Nanobody design against a Wohlfahrtiimonas tail fiber assembly protein

The surface this nanobody covers on the Wohlfahrtiimonas tail fiber assembly protein combines beta strands, neighboring helices and a few loop residues. Every structure and binding effect described here is a computed estimate that only experiments could confirm.

Target sequence: MKTKHFKDKNNNLFGIIIHKENAETWESEIQEDWTEITIEEARDIANPPLTQEELDAQKEAENQAFLASETRRTNDAITVLDDAIEFELATNEEMVQHKELRKYRLMLSRVPNQETWLLNPVWPICPEFFKPKE

Starting nanobody sequence: QVQLVETGGGLVQPGGSLRLSCAASGFTFSSATMGWARQVPGKGLEWVSYIYPDGTTYYQDSVKGRFTISRDNAKSTVYLQMNSLKPEDTAVYYCATLNFIRGTDAAQVSWGQGTQVTVSS

Modelled complex:
């Protein structure tokens, strides 16, 4: 069973289902102001793709969310290490990690100062020990 | 104005089942032909199934025996029961309606926004 798709001049969408009974006559139902279109064109008229402005807004929102999330994750890790240092429980490795995280936090705080912010930020390199696993 | 809202998509393993629903409003549901189409990644959009007002159904060959379209006129809802799902059934599924112009084989068509179905291990 096939369906033919059409639009009128106002982008109203139409279809004709072709079956055994109308196989010889279905074309007579096409209206004068209709243009035949593909099913994909019909779907796109009904659900237009996002504009560049809309795509850019999505990217900007994602960048703001990532900065907020990464800053919080970094602050939480630093807070635990602050406690370890205060109570004299920090290992030598934790002392090094604490310094690297504080540098990473500082660099994250400067991302909004970039001229390419908000759309195309350059992210600081996350310390290897702090990268998310898998 | 016609509104079609699809629900029921998701992630499922091969051999699994999903039931899609499409809630309709803004037209006389009981006299409309309802259908499902799907957009397979990297491929074209294709019709999957139709159900006519009298309950007559059509299925594309690749889903016959696995998918069942049904309608509930009291709830203005069309369903697609998808069984024995395969990775090739992965697609965005769109609900659509054809409201036939009286005395013709031509219909005004409306489309939903789509729901994602992913079949993967």
């Amino acid at each position: 069973m096939k369906t033919k798709h059409f639009k009128d001049k106002n982008n109203n969408l139409f279809g004709i289902i072709i079956h055994k009974e109308n196989a010889e006559t279905w074309e007579s139902e096409i209206q004068e102001d209709w243009t035949e279109i593909t099913i994909e064109e019909a779907r796109d008229i009904a659900n237009p793709p996002l504009t560049q402005e809309e795509l850019d807004a999505q990217k900007e929102a994602e960048n703001q969310a990532f900065l907020a999330s990464e800053t919080r994750r970094t602050n939480d890790a630093i807070t635990v290490l602050d406690d370890a240092i205060e109570f004299e429980l920090a290992t030598n490795e934790e002392m090094v990690q604490h310094k690297e995280l504080r540098k990473y936090r500082l660099m994250l705080s400067r991302v909004p100062n970039q001229e390419t912010w908000l759309l195309n930020p350059v992210w600081p390199i996350c310390p290897e020990f702090f990268k998310p696993k898998e | 104005q016609v509104q079609l809202v699809e629900t029921g998509g998701g992630l499922v393993q091969p051999g699994g089942s999903l039931r899609l629903s499409c809630a309709a409003s803004g037209f006389t549901f009981s006299s409309a032909t309802m259908g499902w189409a799907r957009q397979v990644p990297g491929k074209g959009l294709e019709w999957v199934s139709y159900i006519y007002p009298d309950g007559t159904t059509y299925y594309q060959d690749s889903v016959k025996g696995r998918f069942t379209i049904s309608r509930d006129n009291a709830k203005s809802t069309v369903y697609l029961q998808m069984n024995s799902l395969k990775p090739e059934d992965t697609a965005v599924y769109y609900c659509a309606t054809l409201n036939f112009i009286r005395g013709t084989d031509a219909a005004q068509v409306s489309w939903g926004q789509g729901t994602q179905v992913t079949v993967s291990s």

Residues are numbered sequentially along each chain, not by an antibody scheme. In the starting design, CDR3 residues A107 and V109 form backbone hydrogen bonds with target G15 and L13. Binder Y50, Y52, L98 and F100 gather around target I17, while framework residues Q39, L45, W47, Y94 and W111 cover the target's helical stretch from I39 to A46. Each variant is made from, and compared with, the best design so far, called the incumbent.

1. Problem: What does Y58E, an aromatic-to-acidic replacement in CDR2, do to the starting design? Solution: Predicted binding is improved, and the variant becomes the incumbent. Tyrosine rests against target M1, and so does glutamate. The ring appears dispensable here, but the contacts do not explain the gain.

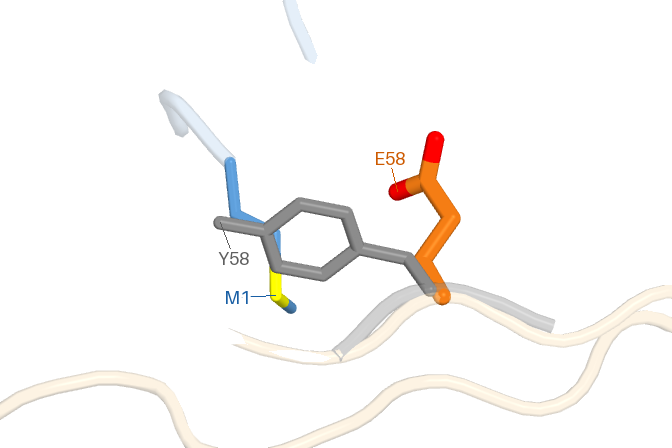
Y58E is shown beside target M1, with the old side chain in gray, the new one in orange and the target in blue. The close-ups each come from a single predicted structure, whose polar contacts are dashed; only those that persist from model to model count as bonds in the text.

2. Problem: Does removing a methyl group from CDR3 with T104S make a difference? Solution: Predicted binding is essentially unchanged, so T104 stays. Threonine only grazes target E29, whereas serine hydrogen-bonds to it, and binder A106 gains contact with target I16. A new hydrogen bond need not bring a net benefit, perhaps because its partners give up bonds to water to form it.

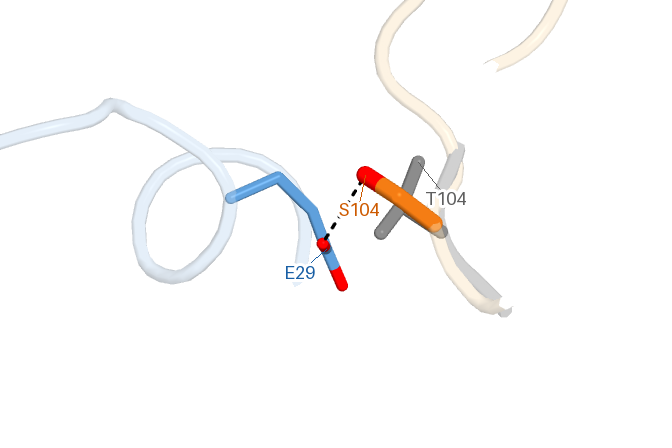
T104S is shown with target E29.

3. Problem: How does Y50I+Y59V+F100W+A107T, spanning CDR2 and CDR3, compare with the incumbent? Solution: By the model, it is about as likely to bind, and it is not carried forward. Isoleucine at 50 keeps contact with target M1 but loses tyrosine's contact with I17 and hydrogen bond to T3. Binder position 59 gives up a faint touch on target M1, and position 100 no longer lies against target I17. Threonine at 107 retains the backbone pairing with target G15 and adds a hydrogen bond to that residue's backbone. Gains and losses may cancel, though their separate effects are unknown.

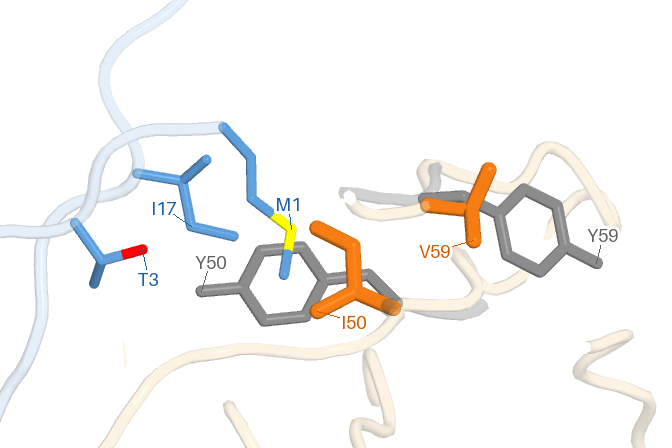
Y50I+Y59V is shown with target M1, T3 and I17.

4. Problem: What follows from Y50R+Y52M+E58Y+L98I, which alters CDR2 and moves a side-chain branch in CDR3? Solution: Predicted binding is greatly reduced, and the incumbent stands. In the incumbent, binder Y50, Y52 and L98 all meet target I17, and E58 meets M1. The variant cannot be placed reliably on the target, so its contacts are unknown. Removing aromatic rings and bringing a charge near hydrophobic I17 is a plausible cause, but no single replacement can be blamed.

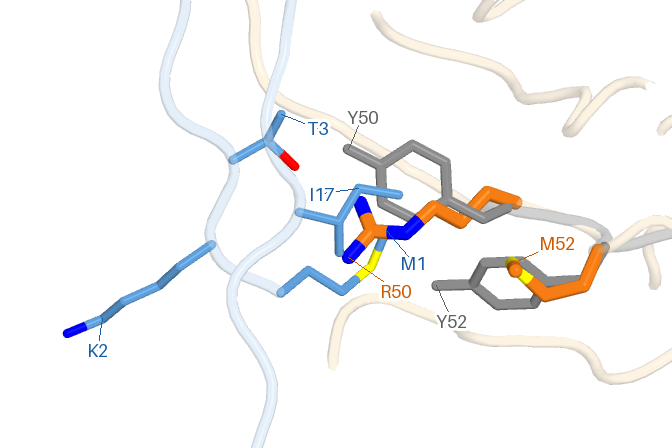
Y50R+Y52M is overlaid on the earlier design's pose, with target M1, K2, T3 and I17.

5. Problem: What happens when L98S puts a small polar side chain near the start of CDR3? Solution: The variant is less likely to bind, by the model, and is set aside. Leucine leans on target I17, while serine finds no lasting partner on the target. Binder F100 also loses its contact with I17. This suggests that nonpolar bulk at 98 helps cover this hydrophobic patch.

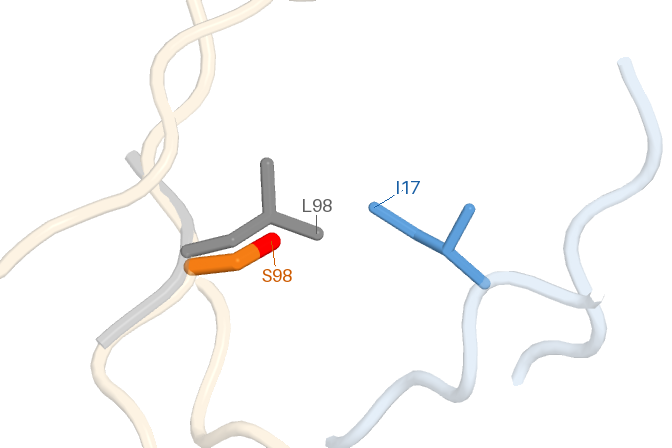
L98S is shown with target I17.

6. Problem: How does the design respond to Y50F+I101L+D105S+Q108R, which removes a CDR2 hydroxyl and makes CDR3 more positive? Solution: Predicted binding is improved, and all four replacements enter the incumbent. F50 keeps contact with target M1 and I17 without the hydrogen bond to T3. Where I101 lay against target F14, L101 only brushes F14 and W34. D105 hydrogen-bonded to target N22 but sat close to the like charge of E29; S105 instead hydrogen-bonds to E29 through its backbone and side chain. R108 preserves glutamine's contact with target F14 and also reaches and hydrogen-bonds to N12. Elsewhere, binder Y52 and E58 gain hydrogen bonds to target H19, binder A106 meets target I16, and binder F100 leaves target I17. Relief of charge repulsion is a reasonable explanation, although this variant does not isolate it.

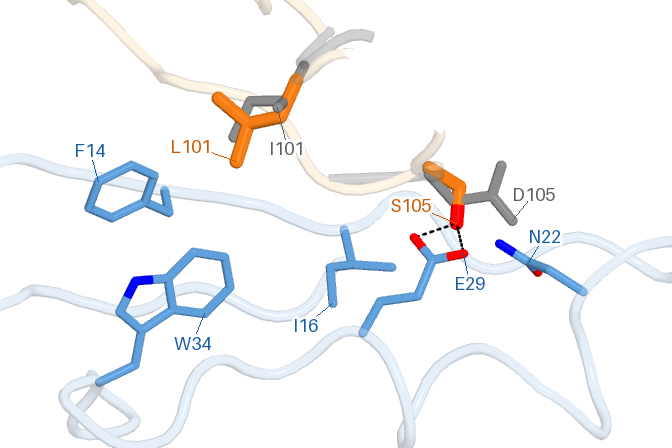
D105S+I101L is shown with target F14, I16, N22, E29 and W34.

7. Problem: What is the effect of V109F, which places an aromatic ring late in CDR3? Solution: Predicted binding is reduced, so valine is retained. Phenylalanine keeps valine's backbone bond to target L13 and its contacts with L13 and F14, and extends to H5 and G15. Meanwhile, binder W47 shifts from target H5 to T3. The ring may crowd a site that valine already fits; touching more of the target is not necessarily fitting it better.

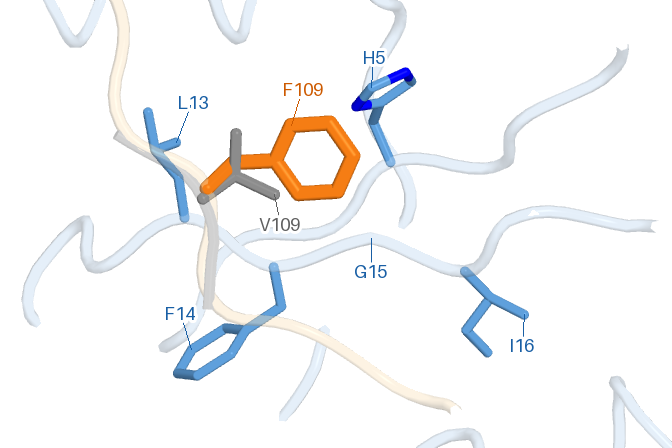
V109F is shown with target H5, L13, F14, G15 and I16.

8. Problem: Where does L98I+T104A+S105D+A107P, all within CDR3, leave the design? Solution: It is far less likely to bind, by the model, and is discarded. No dependable bound arrangement emerges, so only the old contacts offer clues: binder L98 meets target I17, T104 skims E29, S105 hydrogen-bonds to E29, and A107 pairs with the G15 backbone. Proline lacks an amide hydrogen and could disrupt that pairing, while aspartate would return a negative charge to the vicinity of E29. Either could contribute, as could the other replacements.

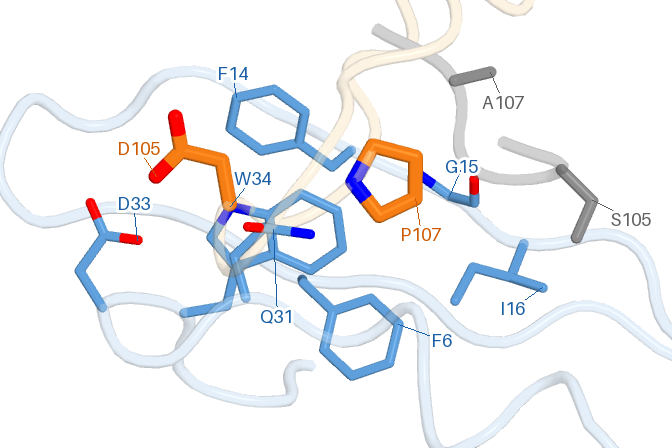
A107P+S105D is overlaid on the earlier design's pose, with target residues including F14, G15, I16 and W34.

9. Problem: What comes of Y52F+Y59F+A107V+V109L, which strips hydroxyls from CDR2 and enlarges aliphatic side chains in CDR3? Solution: Predicted binding is sharply reduced, and the incumbent is kept. Beforehand, binder Y52 touches target I17 and hydrogen-bonds to H19, Y59 grazes M1, and A107 and V109 pair with the target strand. The variant's placement is too uncertain to give new contacts. Loss of the Y52 hydroxyl or crowding along the strand might be responsible. Replacements that each look conservative can be costly as a set.

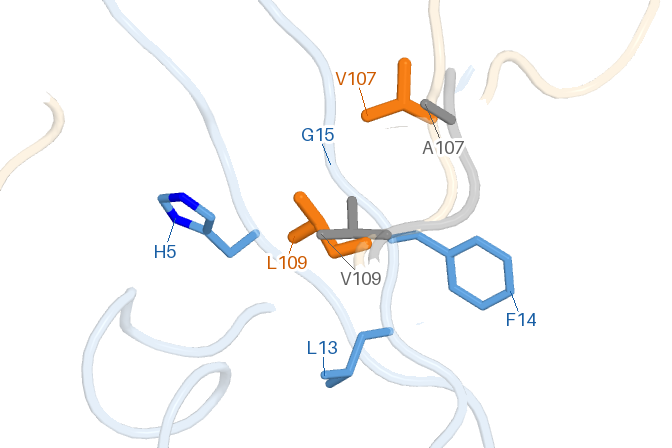
V109L+A107V is shown with target H5, L13, F14 and G15.

10. Problem: Does Y59L, an aromatic-to-aliphatic replacement in CDR2, shift the prediction? Solution: Predicted binding is about the same, and Y59 remains. Both side chains make only glancing contact with target M1, which suggests that this position lies at the margin of the interface.

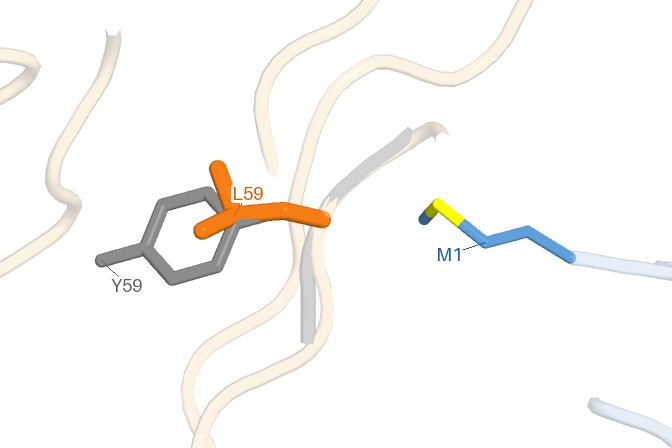
Y59L is shown with target M1.

11. Problem: What does a similar exchange, F50L, do earlier in CDR2? Solution: The model makes this variant less likely to bind, so F50 stays. Leucine still meets target M1 but no longer reaches I17. Binder Y52 loses both target I17 and H19, and binder W47 trades its hydrogen bond to target H5 for contacts with M1 and T3. The ring may help organize its neighbors. However, isoleucine at 50 is tolerated among the other replacements of variant 3, so the value of a ring seems to depend on context.

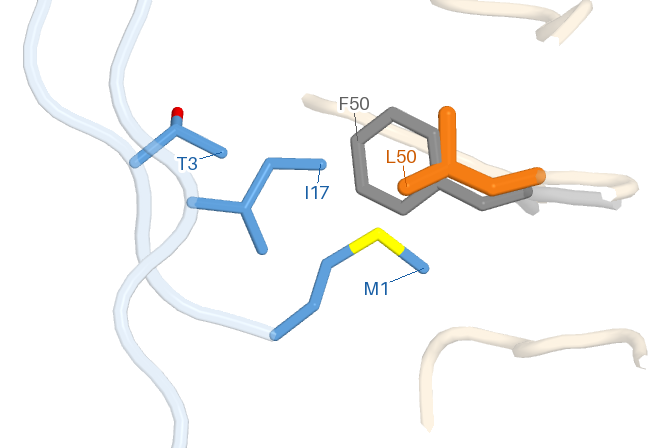
F50L is shown with target M1, T3 and I17.

12. Problem: And what of leucine two positions along in CDR2, with Y52L? Solution: Predicted binding is greatly reduced, and tyrosine is kept. Y52 lies against target I17 and hydrogen-bonds to H19, whereas leucine holds no persistent contact. The bond from binder E58 to H19 disappears too. Tyrosine's reach and polar tip probably suit this mixed surface in a way that a shorter, purely nonpolar side chain cannot.

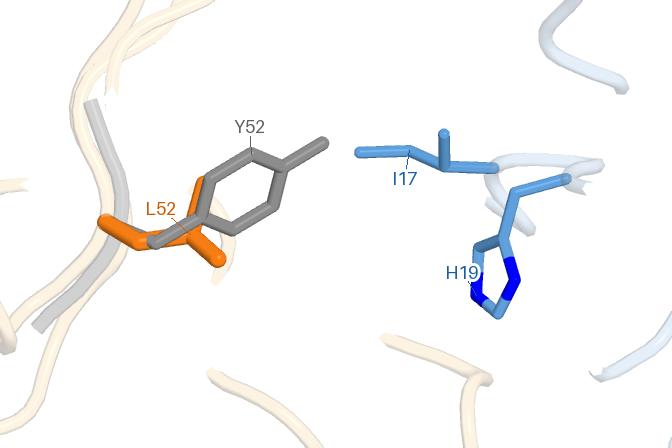
Y52L is shown with target I17 and H19.

13. Problem: How does enlarging a nonpolar CDR3 side chain with A106L play out? Solution: Binding becomes less likely, by the model, and alanine stays. Leucine preserves alanine's contacts with target I16 and W34 and its backbone bond to E29, and adds F14. Binder F100 regains target I17, while the hydrogen bond from binder W47 moves from target H5 to T3. These contacts do not readily explain the decline, though the extra bulk may strain the loop.

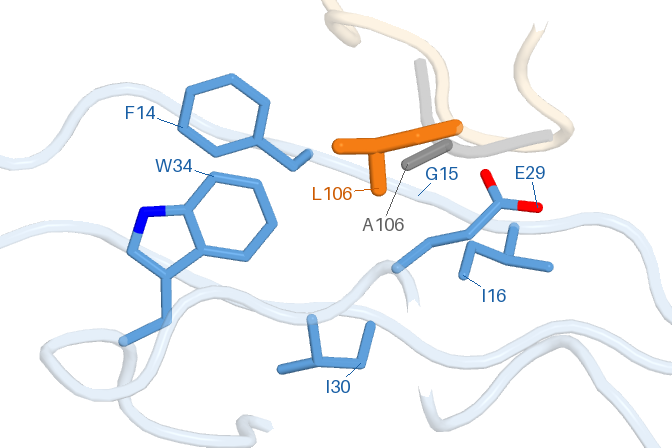
A106L is shown with target residues including F14, I16, E29 and W34.

14. Problem: What happens when L98F brings an aromatic ring near the start of CDR3? Solution: The variant is more likely to bind, by the model, and takes over as the incumbent. Leucine reaches only target I17, while phenylalanine spans T3, G15 and I17. Binder T33 in CDR1 now meets I17, as binder Y52 draws away from it. The broader ring probably covers the strand surface more fully, in keeping with the opposite result for serine. Binder W47 also leaves target H5 for M1 and T3. Since a similar shift accompanies variants 7, 11 and 13, that shift alone does not tell a gain from a loss.

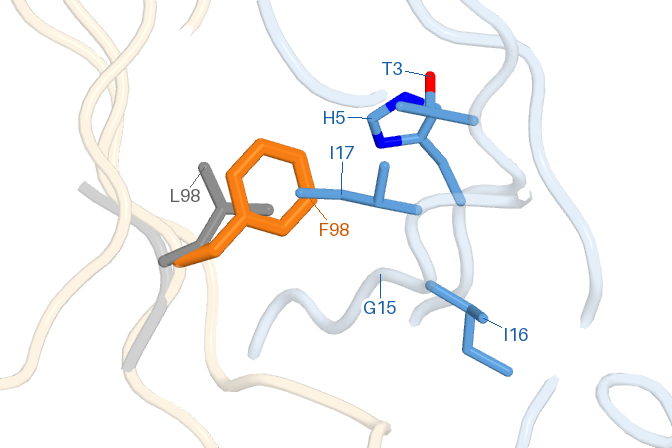
L98F is shown with target T3, H5, G15, I16 and I17.

15. Problem: How does Y52W+Y59K+F98E+S105Q, changing size and charge in CDR2 and CDR3, fare? Solution: Predicted binding is strongly reduced, and the incumbent holds. W52 sits against target I17 more closely than tyrosine did, and K59, like Y59, scarcely meets M1. Q105 keeps the backbone bond to target E29, rests against that residue and adds a hydrogen bond to N22. E98 retains target I17 but loses T3 and G15; binder T33 leaves I17, and binder W47 returns from target T3 to H5. A carboxylate against hydrophobic I17 is a likely liability, although the accompanying replacements prevent a firm assignment.

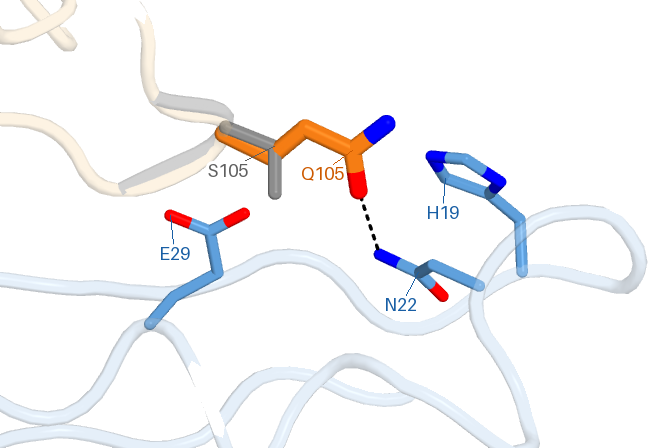
S105Q is shown with target H19, N22 and E29.

The best design overall is variant 14, which carries Y50F+Y58E+L98F+I101L+D105S+Q108R. By the model, it is far more likely to bind than the starting nanobody, and its interface is predicted with confidence.

Final nanobody sequence: QVQLVETGGGLVQPGGSLRLSCAASGFTFSSATMGWARQVPGKGLEWVSFIYPDGTTEYQDSVKGRFTISRDNAKSTVYLQMNSLKPEDTAVYYCATFNFLRGTSAARVSWGQGTQVTVSS

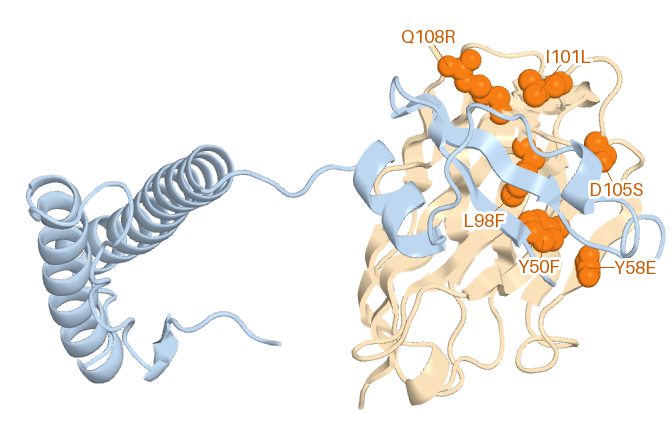
The whole final complex is shown with the target in pale blue, the binder in pale orange and the side chains that differ from the start as orange spheres.

What, then, does this target want from a binder? Over target M1, T3, G15 and I17, the predictions favor broad nonpolar side chains, with phenylalanine at binder positions 50 and 98, and glutamate rather than tyrosine nearby at 58. They strongly prefer tyrosine to leucine at 52, although that comparison precedes L98F, after which Y52 makes little direct contact.

Along the target strand, the predictions favor backbone pairing through binder A107 and V109, with compact side chains at 106 and 109. They also favor, as part of a set, neutral S105 beside target E29, R108 reaching target N12 and F14, and L101 against target F14 and W34. Framework Q39, L45, W47, Y94 and W111 cover the target helix in both the starting and final models, with binder G112 bonding to target N47, but alternatives there are untested.

The predictions argue against serine at binder position 98, leucine at 50 or 52, and added bulk at 106 or 109. More tentatively, because the evidence comes from combined replacements, they discourage charged side chains against target I17, an acid beside target E29, and proline where CDR3 pairs with the target strand.